# Fitting a nanobody to a RecA-dependent nuclease

A tryptophan, flanked by a methionine and an arginine, marks the site studied here on the RecA-dependent nuclease (recombination enhancement protein) of Pseudomonadota. The binder is a nanobody of 118 residues. All structures and outcomes are computed rather than measured, so experiments might tell a different story.

Target sequence: MSKAARNHMDKVAQLPCVICLYKLGVETRPVHVHHDTVPADDFAVAALCPEHHQGSTGVHGLHRRAFKAMWRLTDTDLLAMTNRAIAEGR

Starting binder: QVQLQESGGGLVQAGGSLRLSCAASGSELDIAFEGWYRQAPGKEREFVAAIIGDGETNYADSVKGRFTISRDNAKNTVYLQMNSLKPEDTAVYYCAVLIYGYGVRRYWGQGTQVTVSS

Modelled complex:
């Protein structure tokens, strides 16, 4: 992992969960740094709390179609939300 | 702590309707997510419907147009109105809530059986 990738992932790790923030209006920490692409890219990562990462409402706790139906969010949306949180100084 | 009490399940003929209720009680009810899941014999538990945030409602494709989730804030109760029921809707239905504060805490009901006969 490059130094730039580590710095990016460390910044993402300090964000609140982007689902909680932008869909639910609440701030929750700490987050997991979720790799959003296959193959994994250390710059394609999203900030997700344990529940939204691996819980019953999360990217790994739901089938992909169910996650999209539940949240109306795609992998691209999660990356955009994470980038937005960085840009907003969250 | 939050306690969830489900009701409204039962046996119904295909084409019929049922309304499930999930009453939430307890202290500190900062609920921002309320949802219904179901689990049929031999299948994994699956998402059915949710109310999130300021009232956005979202549905699994298999129930969209037939099921409606709603909330009565005065009673702290969420409902699932199930219309045009099919035998494939037969399952144990679970309500779930997420409570926000320090971290995210999930609570499940004990489940209510819905059986749709042809």
């Amino acid at each position: 992992m490059s130094k730039a990738a580590r710095n990016h992932m460390d910044k993402v790790a300090q964000l609140p969960c982007v689902i909680c923030l932008y869909k639910l209006g609440v701030e929750t920490r700490p987050v997991h740094v979720h790799h959003d692409t296959v193959p994994a890219d250390d710059f394609a990562v999203a900030a997700l709390c344990p529940e939204h990462h691996q819980g019953s409402t999360g990217v790994h706790g739901l089938h992909r179609r169910a996650f999209k139906a539940m949240w109306r969010l795609t992998d691209t949306d999660l990356l955009a939300m994470t980038n937005r949180a960085i840009a907003e100084g969250r | 702590q939050v306690q969830l009490q489900e009701s409204g399940g039962g046996l119904v003929q295909a084409g019929g309707s049922l309304r499930l209720s999930c009453a939430a009680s307890g202290s500190e009810l900062d609920i921002a997510f309320e949802g219904w899941y179901r689990q049929a014999p031999g299948k994994e538990r699956e998402f059915v419907a949710a109310i999130i945030g300021d009232g956005e409602t979202n549905y699994a494709d298999s129930v969209k147009g037939r099921f409606t989730i709603s909330r009565d804030n005065a009673k702290n109760t969420v409902y699932l109105q199930m219309n045009s029921l099919k035998p494939e809707d037969t399952a144990v239905y679970y309500c779930a809530v997420l409570i926000y504060g320090y971290g995210v805490r999930r609570y499940w009901g004990q489940g209510t059986q819905v059986t749709v006969s042809s």

Residues are numbered sequentially along each chain, not by an antibody scheme. Each step makes replacements in the parent, the best binder so far, and is compared with it.

## Step 1: arginine in place of Ile52, valine in place of Asn58

Does the binder bind better with these CDR2 replacements?

Prediction: No, far worse. In the parent, Ile52 rests against the target's Trp71, while Asn58 touches and hydrogen-bonds to the target's Met70 and Arg72. The variant has no reliable binding pose. Valine cannot make those side-chain bonds and arginine brings charge to a nonpolar contact, so either could be responsible.

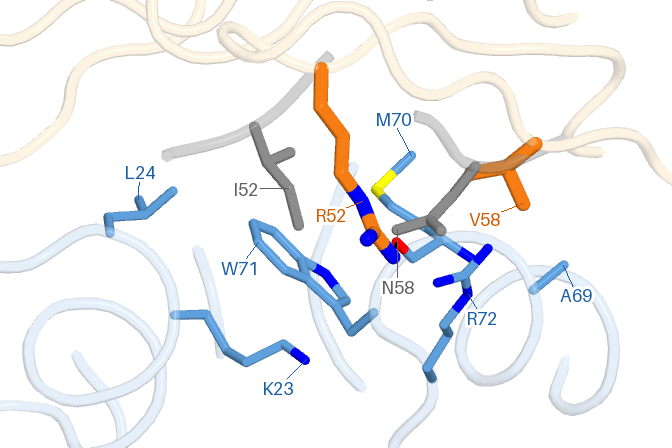
Arginine in place of Ile52 and valine in place of Asn58 near target Met70, Trp71 and Arg72, with old side chains gray, new ones orange and target residues blue. Each close-up shows one of several predicted models, with close polar atoms joined by dashes; some don't hold up in repeat predictions, and the text doesn't count them.

## Step 2: glutamine in place of Val104

Is glutamine here expected to increase affinity?

Prediction: No, a large decrease is expected. Val104, in CDR3, lies against the target's Thr28 and Glu51. The variant cannot be placed with confidence, perhaps because a flexible polar chain suits this spot less than a compact hydrocarbon.

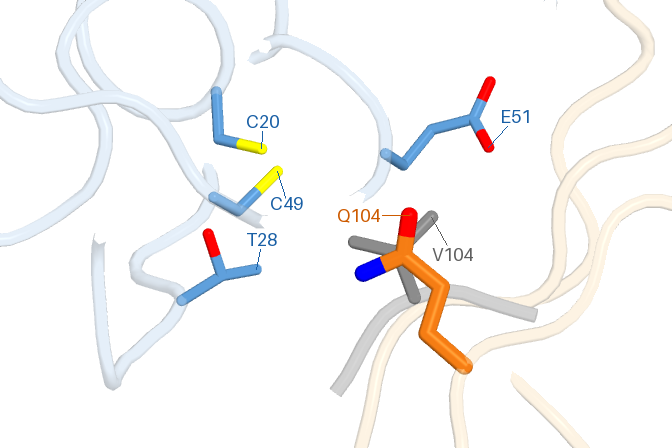
Glutamine in place of Val104, overlaid on the parent's pose near target Thr28 and Glu51.

## Step 3: alanine in place of Phe33, threonine in place of Glu56

Does this variant bind more tightly or more loosely than the parent?

Prediction: Far more loosely. Phe33, in CDR1, nestles against the target's Thr57, Met70 and Trp71, and Glu56, in CDR2, forms salt bridges with the target's Lys23 and Arg72. Ring and charge disappear together, so the uncertain pose cannot be blamed on either alone.

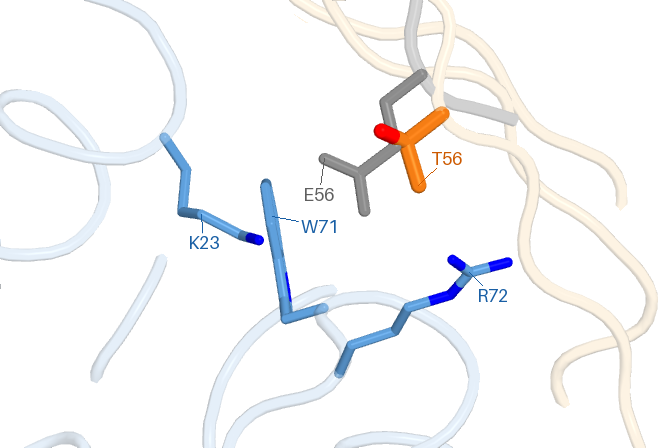
Threonine in place of Glu56, near target Lys23 and Arg72.

## Step 4: proline in place of Arg106

Does proline help binding, hurt it, or leave it unchanged?

Prediction: It hurts greatly. Arg106, in CDR3, makes a salt bridge to the target's Glu51 and touches its Ser56. No dependable pose remains. Proline removes the charge but also constrains the backbone, and this step cannot separate those effects.

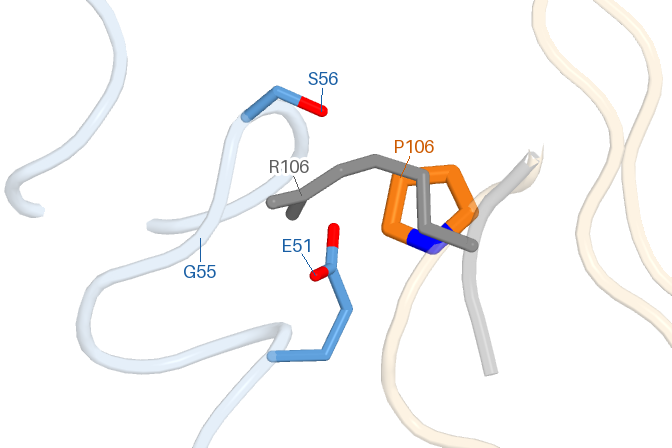
Proline in place of Arg106, overlaid on the parent's pose near target Glu51 and Ser56.

## Step 5: lysine in place of Gly53, serine in place of Glu56

Is binding weaker or stronger with this pair?

Prediction: Much weaker. Gly53, in CDR2, only grazes the target's Lys23 and Leu24, while Glu56 pairs with that lysine and the target's Arg72. Adding a base and removing an acid near these positive groups may explain the unresolved pose, though neither replacement is isolated.

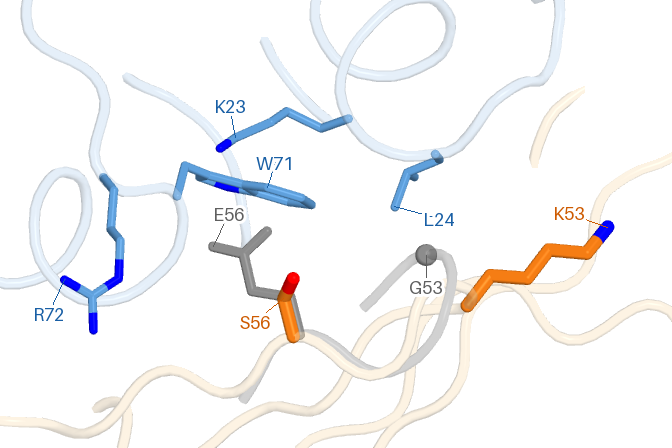
Lysine in place of Gly53 and serine in place of Glu56, near target Lys23, Leu24 and Arg72.

## Step 6: leucine in place of Arg106

How does leucine affect the thermodynamic favorability of binding?

Prediction: It goes up. Leucine trades arginine's contacts with the target's Glu51 and Ser56 for packing against its Thr57. The salt bridge thus appears dispensable, suggesting that proline's problem lies in backbone shape or packing. Leu106 is carried forward.

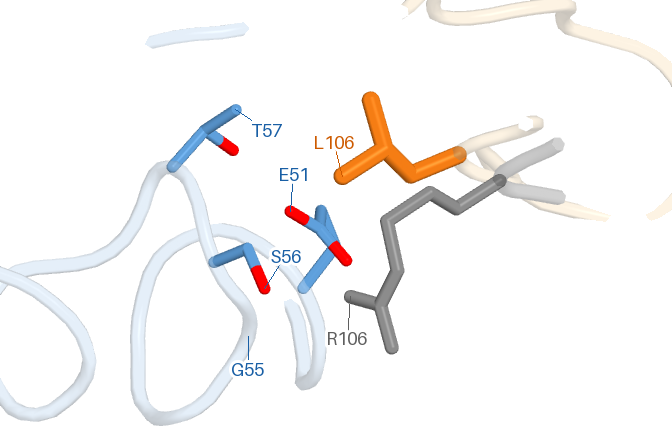
Leucine in place of Arg106, near target Glu51, Ser56 and Thr57.

## Step 7: tyrosine in place of Phe33

Does the binder bind better with tyrosine here?

Prediction: No, far worse. Tyrosine adds only a hydroxyl to the ring that meets the target's Thr57, Met70 and Trp71, yet no convincing pose emerges. This largely nonpolar patch may offer the hydroxyl neither room nor a partner.

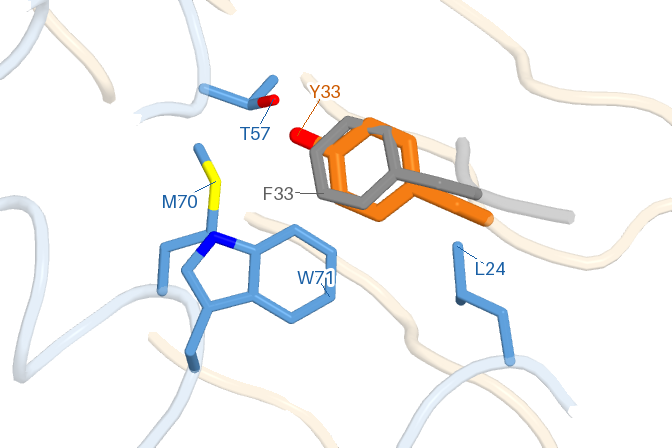
Tyrosine in place of Phe33, near target Thr57, Met70 and Trp71.

## Step 8: arginine in place of Gly53

Is arginine here expected to increase affinity?

Prediction: Yes, an increase is expected. Where glycine hardly reaches the target, arginine hydrogen-bonds to the backbone of the target's Leu24, plausibly thanks to its length and donor groups. Elsewhere, the binder's Tyr100 gains a hydrogen bond to the backbone of target Glu27, and its Val104 loses touch with target Thr28. Arg53 joins the parent.

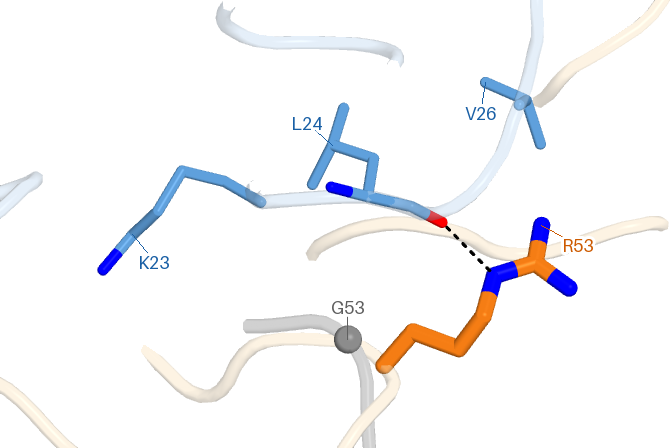
Arginine in place of Gly53, near target Lys23, Leu24 and Val26.

## Step 9: tyrosine in place of Arg53, aspartate in place of Glu56

Does this variant hold the target more tightly or more loosely?

Prediction: Far more loosely. Tyrosine removes the group bonded to the target's Leu24, while aspartate keeps the negative charge but may fall short of the target's Lys23 and Arg72. Either could leave the pose in doubt.

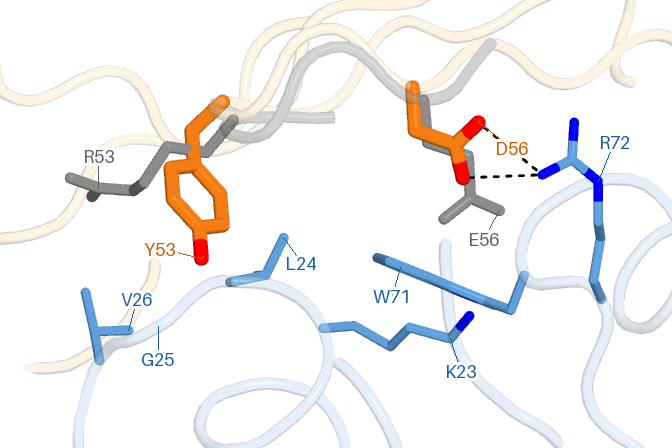
Tyrosine in place of Arg53 and aspartate in place of Glu56, near target Lys23, Leu24 and Arg72.

## Step 10: tryptophan in place of Arg53, tyrosine in place of Leu106

Are these aromatic replacements helpful, harmful or neutral?

Prediction: Very harmful. The parent's Arg53 bonds to target Leu24 and its Leu106 leans on target Thr57, whereas the variant finds no trustworthy pose. A bulky ring may fit poorly at either position.

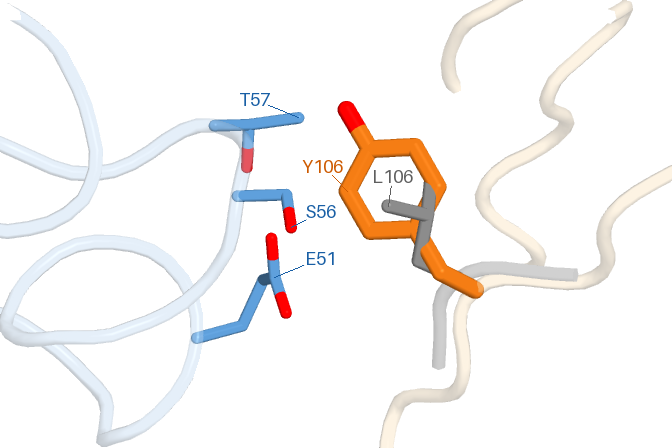
Tyrosine in place of Leu106, overlaid on the parent's pose near target Ser56 and Thr57.

## Step 11: tyrosine in place of Phe33

Is binding weaker or stronger with this tyrosine, now that the parent carries Arg53?

Prediction: Much weaker. Phenylalanine still sits against the target's Thr57, Met70 and Trp71, and tyrosine again leaves the pose unsettled. Arg53 apparently does not offset the hydroxyl's cost.

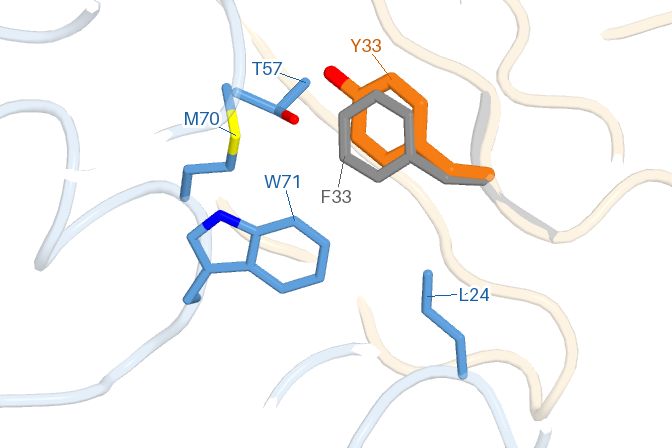
Tyrosine in place of Phe33, overlaid on the parent's pose near target Thr57, Met70 and Trp71.

## Step 12: serine in place of Glu56

How does serine alone affect the favorability of binding?

Prediction: It drops sharply. Short, neutral serine cannot reproduce the salt bridges to the target's Lys23 and Arg72, and the binder has no clear placement. This replacement could by itself account for step 5.

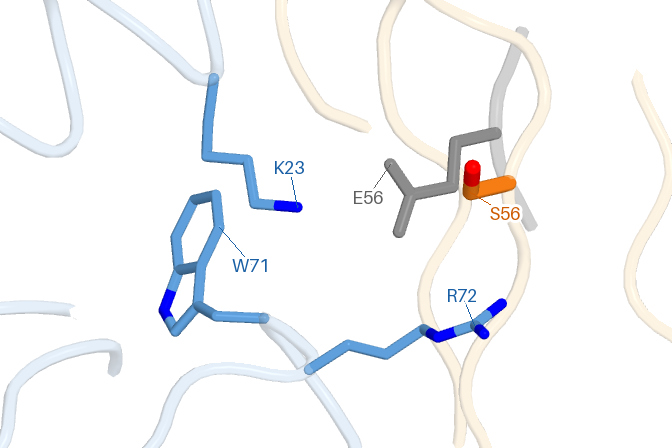
Serine in place of Glu56, near target Lys23 and Arg72.

## Step 13: leucine in place of Ile52, isoleucine in place of Val104

Does the binder bind better with this pair?

Prediction: Yes, better. Leu52 touches the target's Lys23 and Trp71, as Ile52 does in the current parent. Ile104 keeps valine's contacts with the target's Cys20 and Glu51 and regains its Thr28. The extra carbon may improve packing, but neither replacement is tested alone. Both are carried forward.

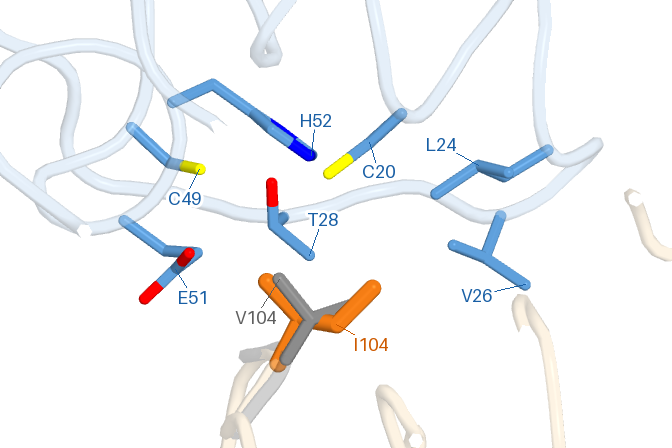
Isoleucine in place of Val104, near target Cys20, Thr28 and Glu51.

## Step 14: arginine in place of Phe33

Is arginine at this position expected to raise affinity?

Prediction: No, a steep fall is expected. A charged chain replaces the ring lying against the target's Thr57, Met70 and Trp71, and no credible pose results. Burying a charge there is probably costly.

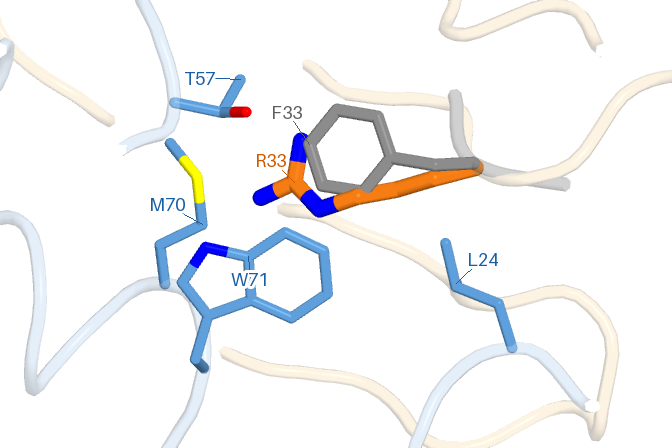
Arginine in place of Phe33, near target Thr57, Met70 and Trp71.

## Step 15: asparagine in place of Leu98

Does asparagine make binding tighter or looser?

Prediction: Much looser. Leu98, in CDR3, presses against the target's Glu51. Asparagine is similar in size but polar, so the loss of a defined pose suggests that nonpolar packing matters here, even beside an acid.

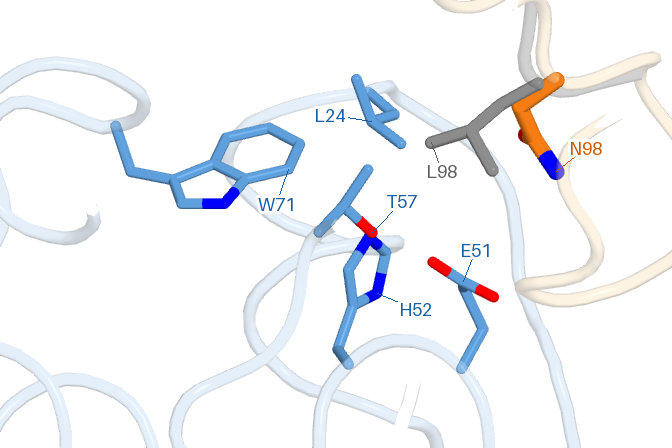
Asparagine in place of Leu98, overlaid on the parent's pose near target Glu51, His52 and Thr57.

## Step 16: tryptophan in place of Glu56

Does tryptophan help, hurt, or make no difference?

Prediction: It hurts badly. In this parent, Glu56 forms a salt bridge with the target's Lys23 and lies along its Arg72. Tryptophan can stack against such cations, but it yields no secure pose and seems a poor substitute for the acid.

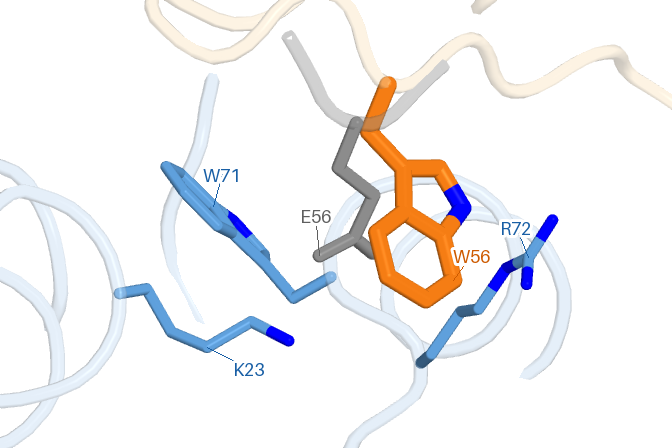
Tryptophan in place of Glu56, near target Lys23 and Arg72.

## Step 17: leucine in place of Phe33, isoleucine in place of Leu98

Is binding weaker or stronger with these nonpolar replacements?

Prediction: Far weaker. The parent's Phe33 covers target Thr57, Met70 and Trp71, and its Leu98 meets target Glu51. The variant's pose is uncertain, hinting that shape matters alongside hydrophobicity at one or both positions.

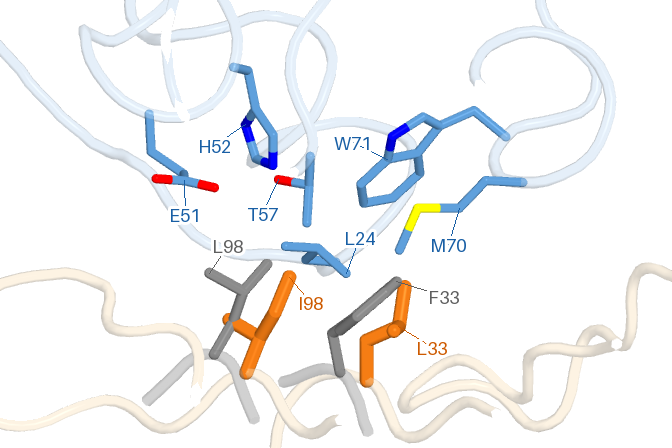
Leucine in place of Phe33 and isoleucine in place of Leu98, near target Glu51, Thr57, Met70 and Trp71.

## Step 18: methionine in place of Asn58, tyrosine in place of Leu106

How does the favorability of binding respond to this pair?

Prediction: It falls steeply. Methionine cannot donate asparagine's hydrogen bond to the backbone of target Met70, and tyrosine may crowd the spot where leucine meets target Thr57. Without a firm pose or separate tests, the cause stays open.

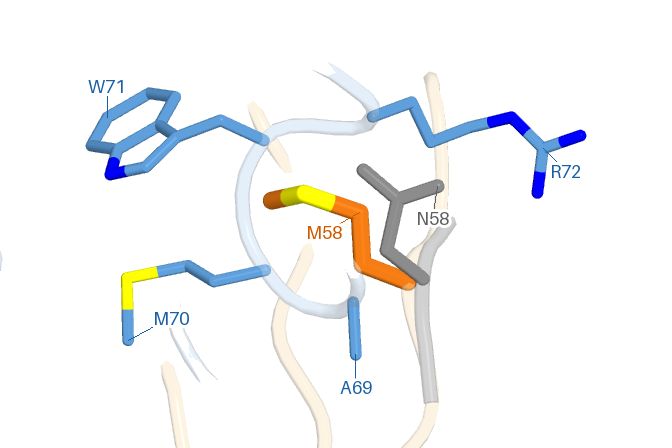
Methionine in place of Asn58, overlaid on the parent's pose near target Met70 and Arg72.

## Step 19: leucine in place of Tyr100

Does the binder bind better with this CDR3 replacement?

Prediction: No, far worse. Tyr100 lies across the target's Val26 and Thr28 and hydrogen-bonds to its Glu27 backbone. Leucine keeps only the Val26 contact, and the binder's Ile104 also loses touch with target Glu51. The ring's reach and hydroxyl probably suit this loop.

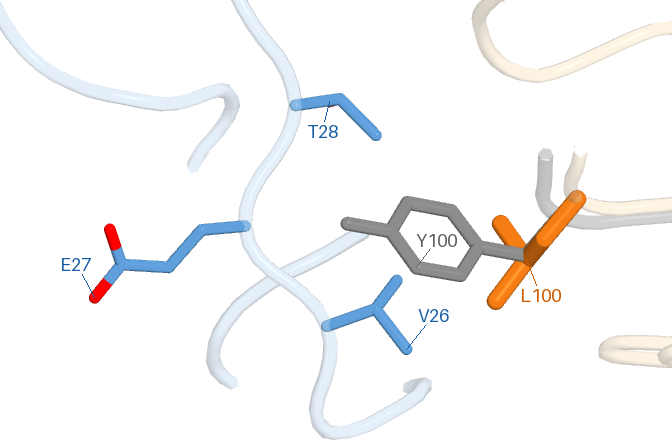
Leucine in place of Tyr100, near target Val26, Glu27 and Thr28.

## The resulting design

The best design comes from step 13. It carries Leu52, Arg53, Ile104 and Leu106, has a confidently modelled interface, and is predicted to bind far better than the start.

Final binder: QVQLQESGGGLVQAGGSLRLSCAASGSELDIAFEGWYRQAPGKEREFVAAILRDGETNYADSVKGRFTISRDNAKNTVYLQMNSLKPEDTAVYYCAVLIYGYGIRLYWGQGTQVTVSS

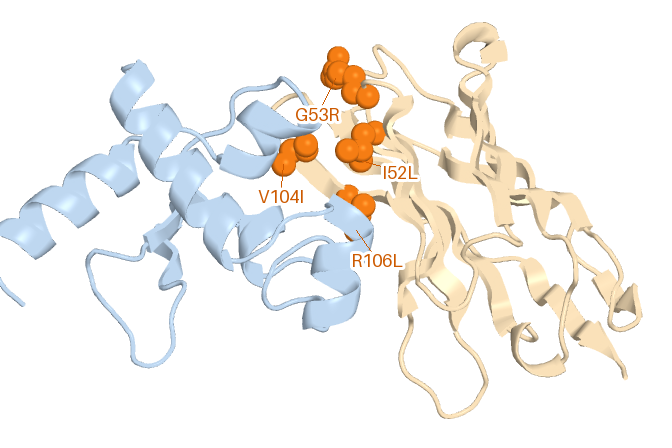
The whole final complex, with the target pale blue, the binder pale orange and side chains that differ from the start as orange spheres.

## What this target wants from a binder

Around the target's Met70 and Trp71, the predictions favor phenylalanine at binder position 33, with an aliphatic residue at 52 and hydrogen-bonding asparagine at 58, although those last two are only varied alongside other replacements. They favor glutamate at 56, facing target Lys23 and Arg72, and arginine at 53, reaching the backbone of target Leu24.

In CDR3, they favor tyrosine at 100 against the target's Val26 to Thr28 loop, and aliphatic side chains at 98, 104 and 106 around target Glu51 and Thr57. The binder's framework residues Tyr37, Phe47 and Trp108 also make contact but remain untested.

The predictions argue against a hydroxyl or positive charge at binder position 33, losing the acid at 56, polar amides at 98 or 104, leucine at 100 and proline at 106. Aromatic rings at 53 or 106 also look unpromising, though that evidence comes only from paired replacements.